# Fitting a minibinder to the loops of a PPC domain

A protein surface that mixes greasy side chains, exposed backbone and charges poses a chemical problem: a binder must cover the nonpolar patches without leaving polar groups cut off from water and unpaired. The site here, on a PPC domain-containing protein from Alcaligenaceae, is such a mixture, built from loops and neighbouring strands.

Target sequence: MAVMEQGHTGRIFYIRIHPNEDLVQSLEKTFIESGLSRAIVRSSVGSLAHCSLQCGAQSTLELEGPAIEILNMNGEIRCDNGAYPTAHVTGIVMDMQGKIHAGRFTSGRNPACMTVEAVIEEWVVEQTVQQD

The starting minibinder, 77 residues with three helices: NDYFSEEDLIVYIAIVGAQYFLKLARKAKKKGGKDSEAVKFYLDLAKKYIELLEKNSPNPELMVEIFREQIEGILSN

In silico complex, binder last:
């Protein structure tokens, strides 16, 4: 059966990512600096100078910029077992030829072109309901 | 709360400039091969924009490494 984790939203963060700053690492940095334990990646808009997407277990797509437009982005960030937090972020981009690509953004290989703006929202866990 | 700071604009120009001349180097490679004078000329121009990036970006390593990969690809078979 499904496992449910009840909670509520905490703080919401609007993040401006400057040219040559990495999309995924910027979310992780905000998460760490704000002292979050769980976050939901709500949205993003902007353009990338380069884009790397994981498109399966062993497939990676590398897209040359500039102006790779973010059409959709969502995911989560969490810190399990005291480890460095991991952002699991997926989305859809459009390249300069108008072709659509989808996958998981590879941390450290998705620099912003001019700006990228993203929103993350703290997830506050109240209780875990799985012992029934 | 400036959307386009001078520092951001310079970094943007450096990235786009480097990418522009790398694209021209690729076109020149298709026409005259990796050792042609045109490839060398365009790569030298791209490198000037990469230097501008290194001087002005607080964290230049990301696109500099990506550009190194692209230059190596142009100079390979």
């Amino acid at each position: 059966m499904a496992v449910m984790e009840q909670g509520h939203t905490g703080r919401i963060f609007y993040i401006r990512i400057h040219p040559n700053e990495d999309l995924v690492q910027s979310l992780e940095k905000t998460f760490i600096e704000s002292g979050l334990s769980r976050a939901i990646v709500r949205s993003s808009v902007g353009s990338l100078a380069h884009c790397s997407l994981q498109c399966g277990a062993q497939s990676t797509l590398e897209l040359e910029g500039p102006a790779i437009e973010i059409l959709n982005m969502n995911g989560e960030i969490r810190c399990d077992n005291g480890a460095y937090p991991t952002a699991h972020v997926t989305g859809i981009v459009m390249d300069m030829q108008g072709k659509i690509h989808a996958g998981r953004f590879t941390s450290g290989r998705n620099p912003a072109c001019m700006t990228v703006e993203a929103v993350i929202e703290e997830w506050v866990v109240e209780q875990t309901v799985q012992q029934d | 709360n400036d959307y386009f700071s001078e520092e951001d604009l310079i970094v943007y120009i450096a990235i786009v400039g480097a990418q522009y001349f790398l694209k021209l180097a690729r076109k020149a490679k298709k026409k005259g091969g990796k050792d042609s004078e045109a490839v060398k000329f365009y790569l030298d121009l791209a490198k000037k924009y990469i230097e501008l990036l290194e001087k002005n970006s607080p964290n230049p390593e990301l696109m500099v490494e990506i550009f190194r990969e692209q230059i190596e690809g142009i100079l390979s078979n």

All structures and binding effects described here are computed, not measured. Each design makes one edit to the incumbent, the best design so far. Residues belong to the binder unless marked as the target's.

## 1. M63N

Q: What does M63N do in helix 3?

A: The design is predicted to bind worse, so the start remains the incumbent. M63 nestles against target N20, A49, H50 and P111, with a backbone hydrogen bond to that N20. With the shorter, polar asparagine, no reliable pose emerges, suggesting that this packing helps seat the binder.

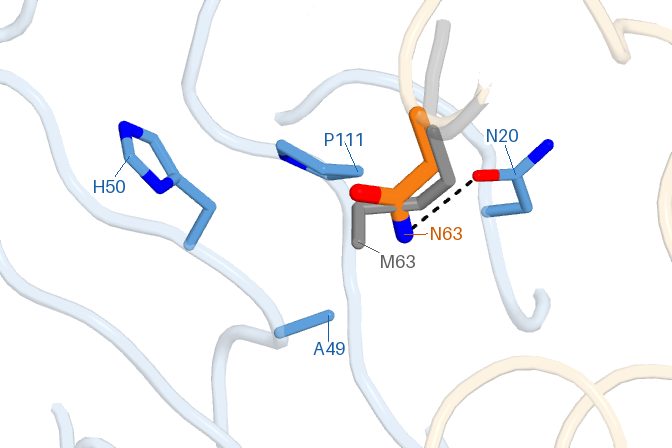
M63N beside target N20, A49, H50 and P111, with the old side chain gray, the new one orange and target residues blue. Throughout, dashed lines are the polar contacts of just the one model drawn; some don't hold up in repeat predictions, and the text doesn't count them.

## 2. Y12N

Q: How does Y12N fare in helix 1?

A: It is predicted to bind worse and is dropped. Y12 lies against target C113 and M114, sulfur-containing residues that suit an aromatic ring. Asparagine probably cannot cover them, and the binder's placement becomes uncertain.

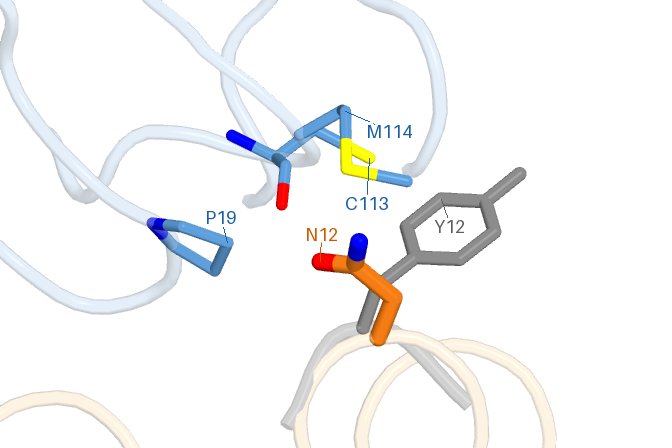
Y12N laid onto the earlier pose, near target P19, C113 and M114.

## 3. Y3W

Q: What comes of Y3W in the N-terminal loop?

A: Predicted binding is about the same, so Y3 stays. Tyrosine only grazes target R16 and E117, while tryptophan rests on target Y14 and R16 and makes a backbone hydrogen bond to the latter. The added contact brings no clear benefit.

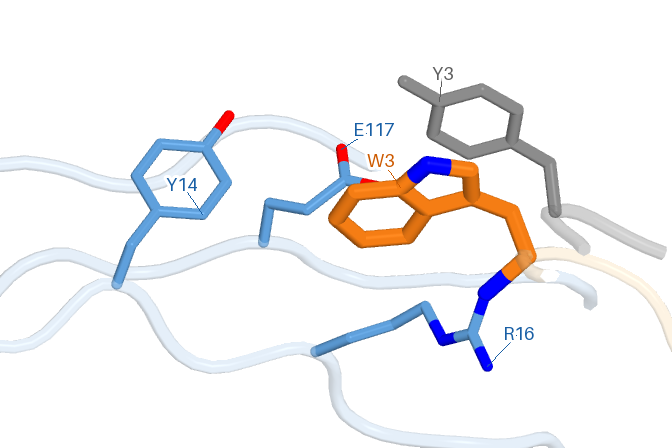
Y3W beside target Y14, R16 and E117.

## 4. E61A

Q: Does E61A in helix 3 change anything?

A: Yes, it is predicted to bind better and becomes the incumbent. Neither residue holds a steady contact with the target, so contacts do not explain the gain. Removing a charge or favouring the helix might contribute.

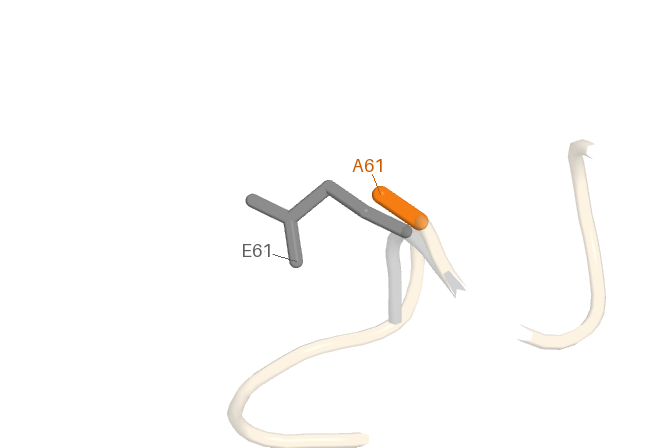
E61A, with no target residue close enough to draw.

## 5. F4N

Q: What happens with F4N in the N-terminal loop?

A: This design is predicted to bind far worse, and F4 is retained. Its ring sits on target M114 and T115, whereas the asparagine variant has no dependable pose. Nonpolar cover around that methionine appears important.

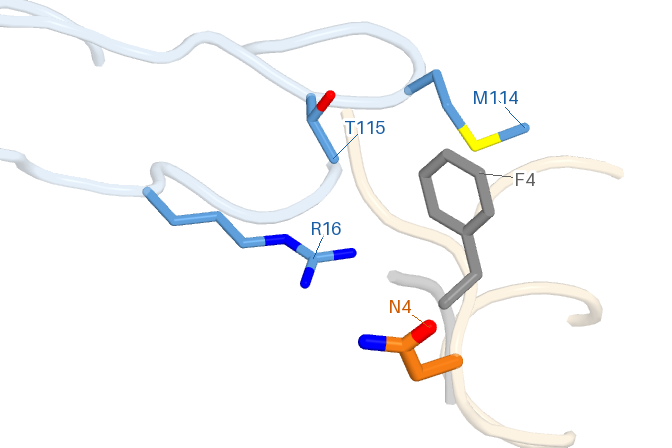
F4N laid onto the earlier pose, near target R16, M114 and T115.

## 6. L62Q

Q: How does helix 3 respond to L62Q?

A: The variant is predicted to bind far worse and is discarded. L62 presses against target N20, D22 and P111. Glutamine is similar in size but leaves the pose unresolved, perhaps because burying its amide here is costly.

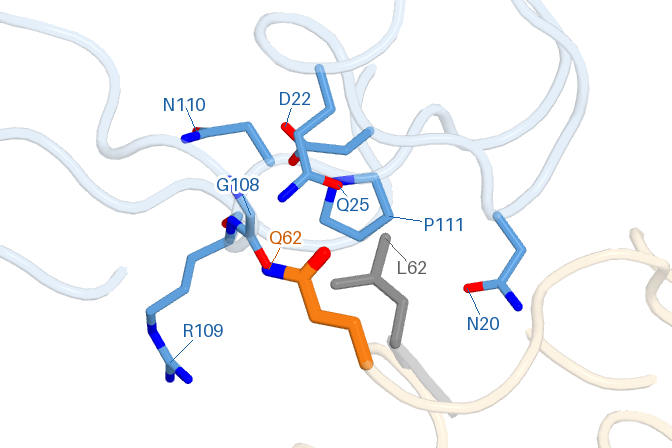
L62Q laid onto the earlier pose, near target N20, D22 and P111.

## 7. Q70R

Q: What about Q70R, further along helix 3?

A: It is predicted to bind better and is carried forward. Glutamine merely brushes target H50 and E64. The longer, positive arginine hydrogen-bonds to the histidine and forms a salt bridge with the glutamate, a plausible source of the gain. V16 also picks up contact with target P66.

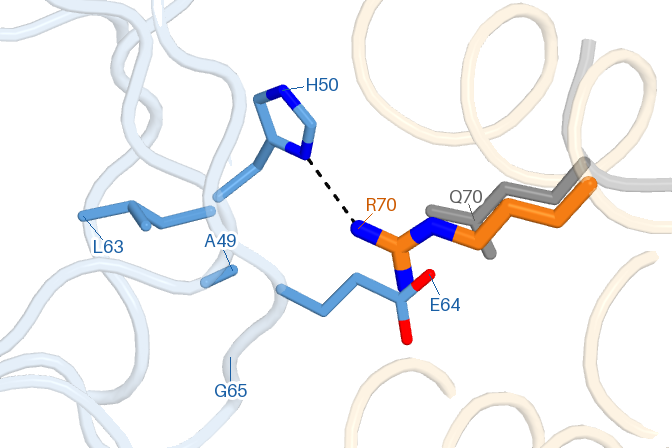
Q70R beside target H50 and E64.

## 8. L53N

Q: What does L53N do in helix 2?

A: The design is predicted to bind worse, so L53 stays. Leucine only skims target N20, and asparagine hydrogen-bonds to it. However, N59 loses its backbone hydrogen bond to the same residue, and Q19 leaves target G65 and P66. Those losses may outweigh both the new bond and Y3's regained backbone bond to target R16.

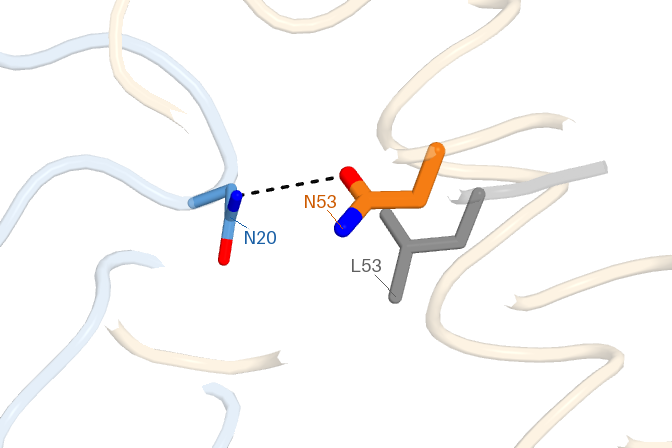
L53N beside target N20.

## 9. L62P

Q: How does L62P fare near the start of helix 3?

A: Predicted to bind better, it becomes the incumbent. Proline keeps leucine's contacts with target N20 and P111 but gives up target D22. Backbone hydrogen bonds appear from P60 to target N20 and from Y3 to target R16. Unlike glutamine, proline keeps this spot nonpolar, and its rigid ring may steady the helix's first turn.

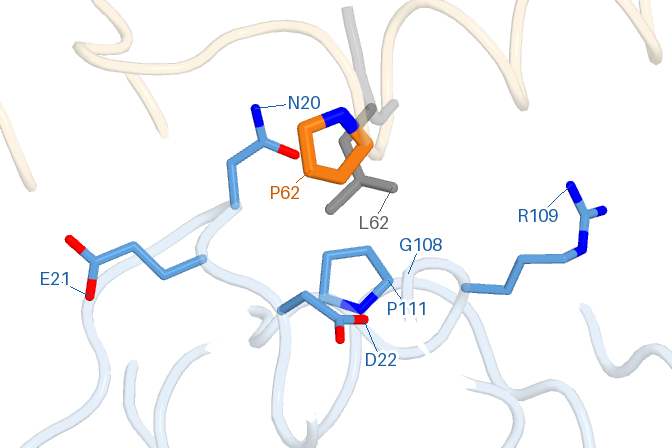
L62P beside target N20, D22 and P111.

## 10. N1D

Q: Does N1D matter at the chain's tip?

A: Predicted binding hardly moves, and the edit is left out. Neither residue makes lasting contact with the target, so the added charge has no evident partner.

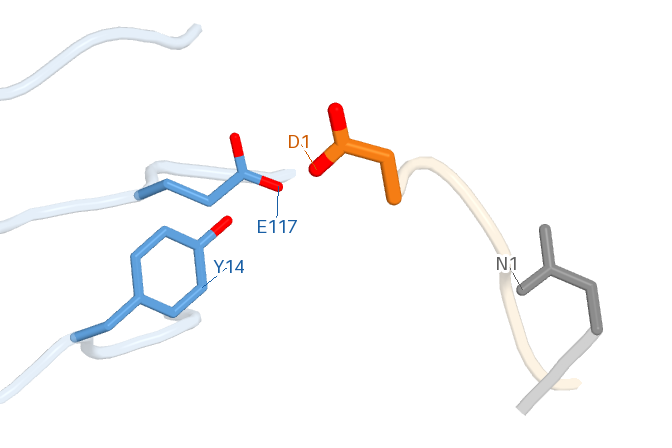
N1D near target Y14 and E117, with the old binder laid onto the new pose.

## 11. I66V

Q: What follows from I66V in helix 3?

A: It is predicted to bind about as well, and the incumbent stands. Isoleucine touches target H50, R109 and P111, while valine, one carbon smaller, reaches only the histidine. The other two contacts seem dispensable.

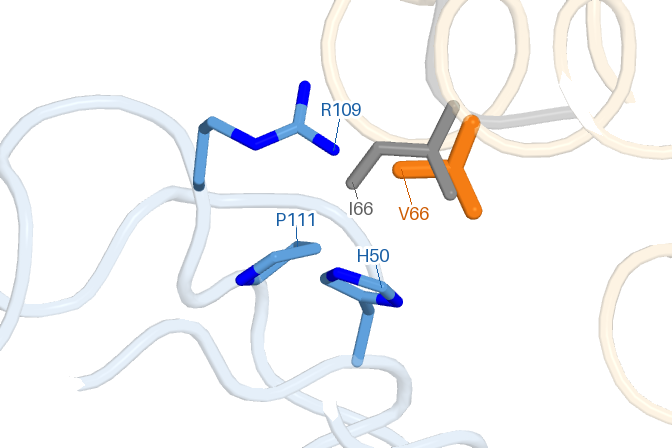
I66V beside target H50, R109 and P111.

## 12. Y42F

Q: And Y42F in helix 2?

A: Predicted binding is essentially unchanged, so Y42 remains. The edit removes a hydroxyl at a position where neither ring steadily engages the target.

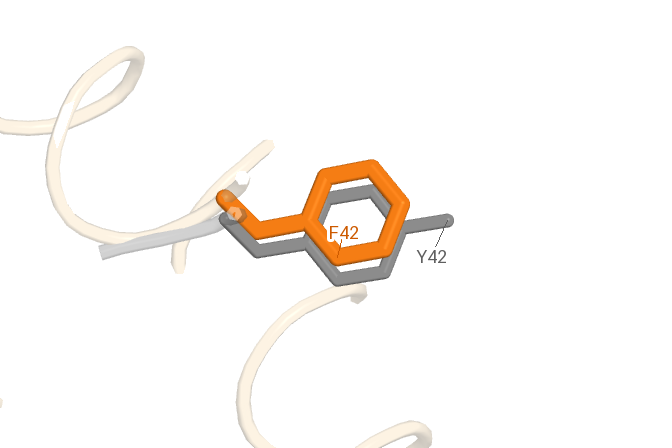
Y42F, with no target residue close enough to draw.

## 13. R26E

Q: What does the charge reversal R26E do in helix 1?

A: The design is predicted to bind about the same and is not adopted. The salt bridge to target E64 disappears, along with Y3's hydrogen bonds to target R16 and E117 and I15's contact with target A49. The bridge apparently adds little, as is common when water competes for the charges.

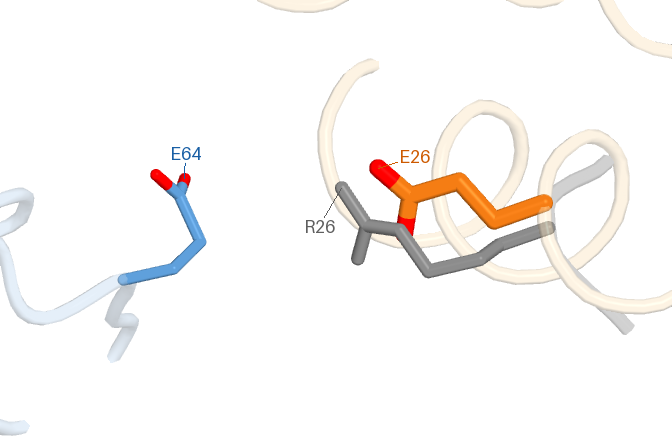
R26E beside target E64.

## 14. R26K

Q: How does R26K compare with the incumbent?

A: Predicted binding is again level, and R26 stays. Lysine preserves the positive charge and the salt bridge to target E64. With or without that bridge, the position looks tolerant.

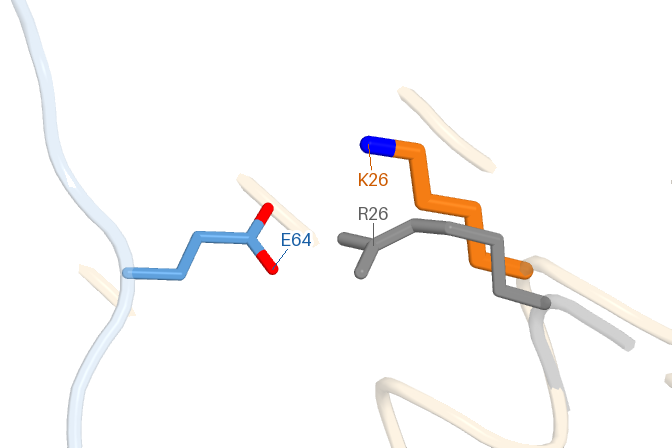
R26K beside target E64.

## 15. M63W

Q: What is the effect of M63W in helix 3?

A: It is predicted to bind far worse and is dropped. Tryptophan meets the same four target residues as methionine, and P62 gains contact with target G108. But positions 59 and 63 lose their backbone hydrogen bonds to target N20, while I15 and V16 part from target A49 and P66, respectively. The bulky ring probably wedges the surfaces apart.

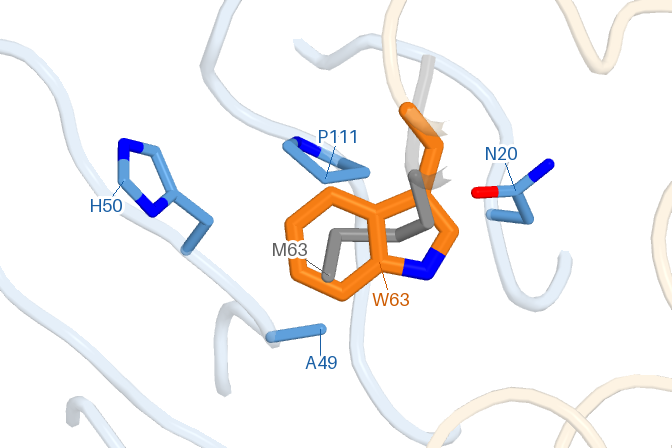
M63W beside target N20, A49, H50 and P111.

## 16. Q19F

Q: What does Q19F bring to helix 1?

A: It is predicted to bind much as before, so it is not kept. Phenylalanine lies over target G65 and P66, as glutamine does. Meanwhile I66 loses contact with target P111 and R70 its hydrogen bond to target H50, possibly offsetting any benefit from the ring.

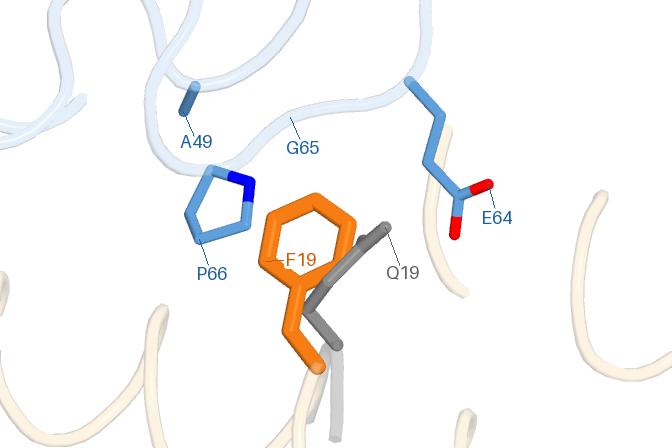
Q19F beside target A49, E64, G65 and P66.

## 17. R70N

Q: Where does R70N in helix 3 lead?

A: Predicted binding is about the same, and R70 stays. Arginine hydrogen-bonds to target H50 and leans on target E64, while asparagine holds neither. Y3 and L53 also lose contacts. Given the earlier gain from Q70R, the contacts do not explain this tolerance.

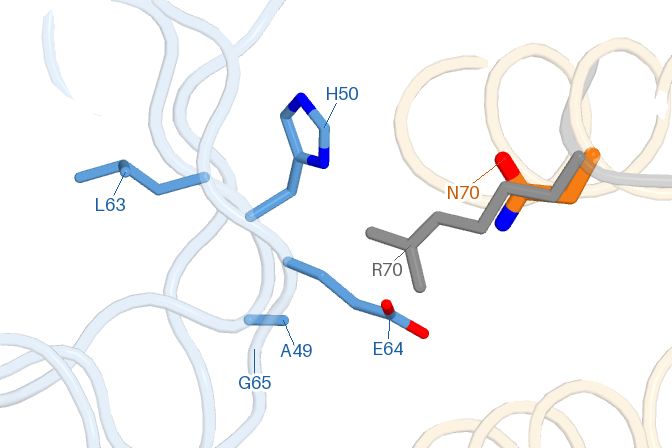
R70N beside target H50 and E64.

## 18. Q19H

Q: How does Q19H fare in helix 1?

A: The design is predicted to bind better and becomes the incumbent. Histidine keeps glutamine's packing against target G65 and P66 and adds a hydrogen bond to the backbone of target A49. Glutamine makes that bond in the starting design but lacks it by this stage, and phenylalanine's ring cannot form it. Pairing a flat ring with a hydrogen-bond donor may be the advantage.

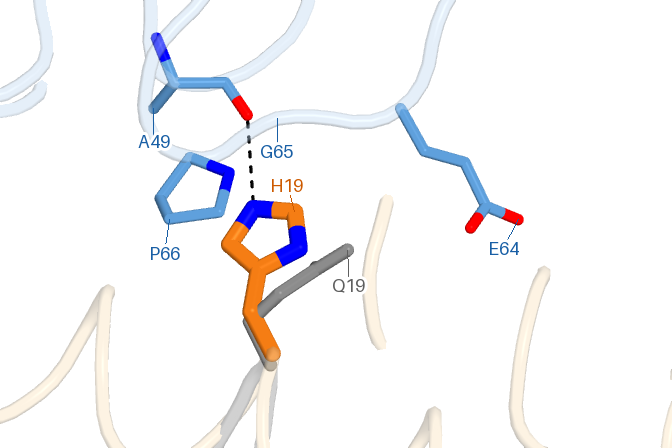
Q19H beside target A49, E64, G65 and P66.

## What this target wants

The best design carries Q19H, E61A, L62P and Q70R. It is predicted to bind far better than the start, with a confidently modelled interface.

Final sequence: NDYFSEEDLIVYIAIVGAHYFLKLARKAKKKGGKDSEAVKFYLDLAKKYIELLEKNSPNPAPMVEIFRERIEGILSN

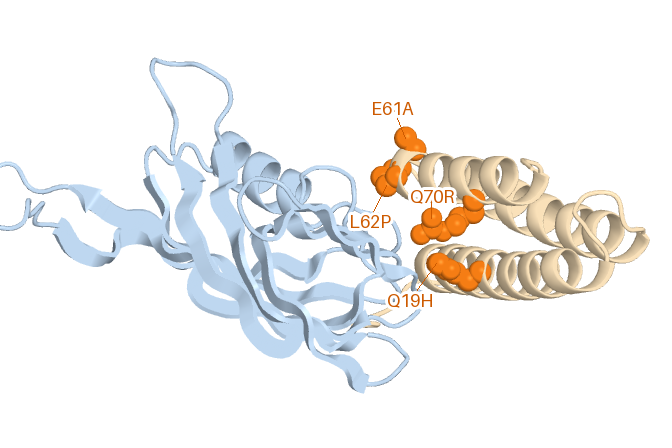
The final complex, with the target pale blue, the binder pale orange and side chains that differ from the start as orange spheres.

The predictions favour two nonpolar anchors. The aromatic F4 and Y12 cover the patch around target M114, while P62 and M63 fit against target N20 and P111. Position 62 does best with compact proline among the residues tried, and position 63 prefers slender methionine to both asparagine and tryptophan.

Around these anchors, the predictions favour preserving the backbone hydrogen bonds from N59, P60 and M63 to target N20, and placing a hydrogen-bonding ring at position 19. Alanine at 61 helps for unclear reasons. Arginine at 70 improves on glutamine, though asparagine later does about as well. Positions 1, 3, 26, 42 and 66 tolerate the edits tried.

For predicted binding, the things to avoid are polar amides at the anchors, excess bulk at position 63, and a new hydrogen bond to target N20 that comes at the expense of existing contacts.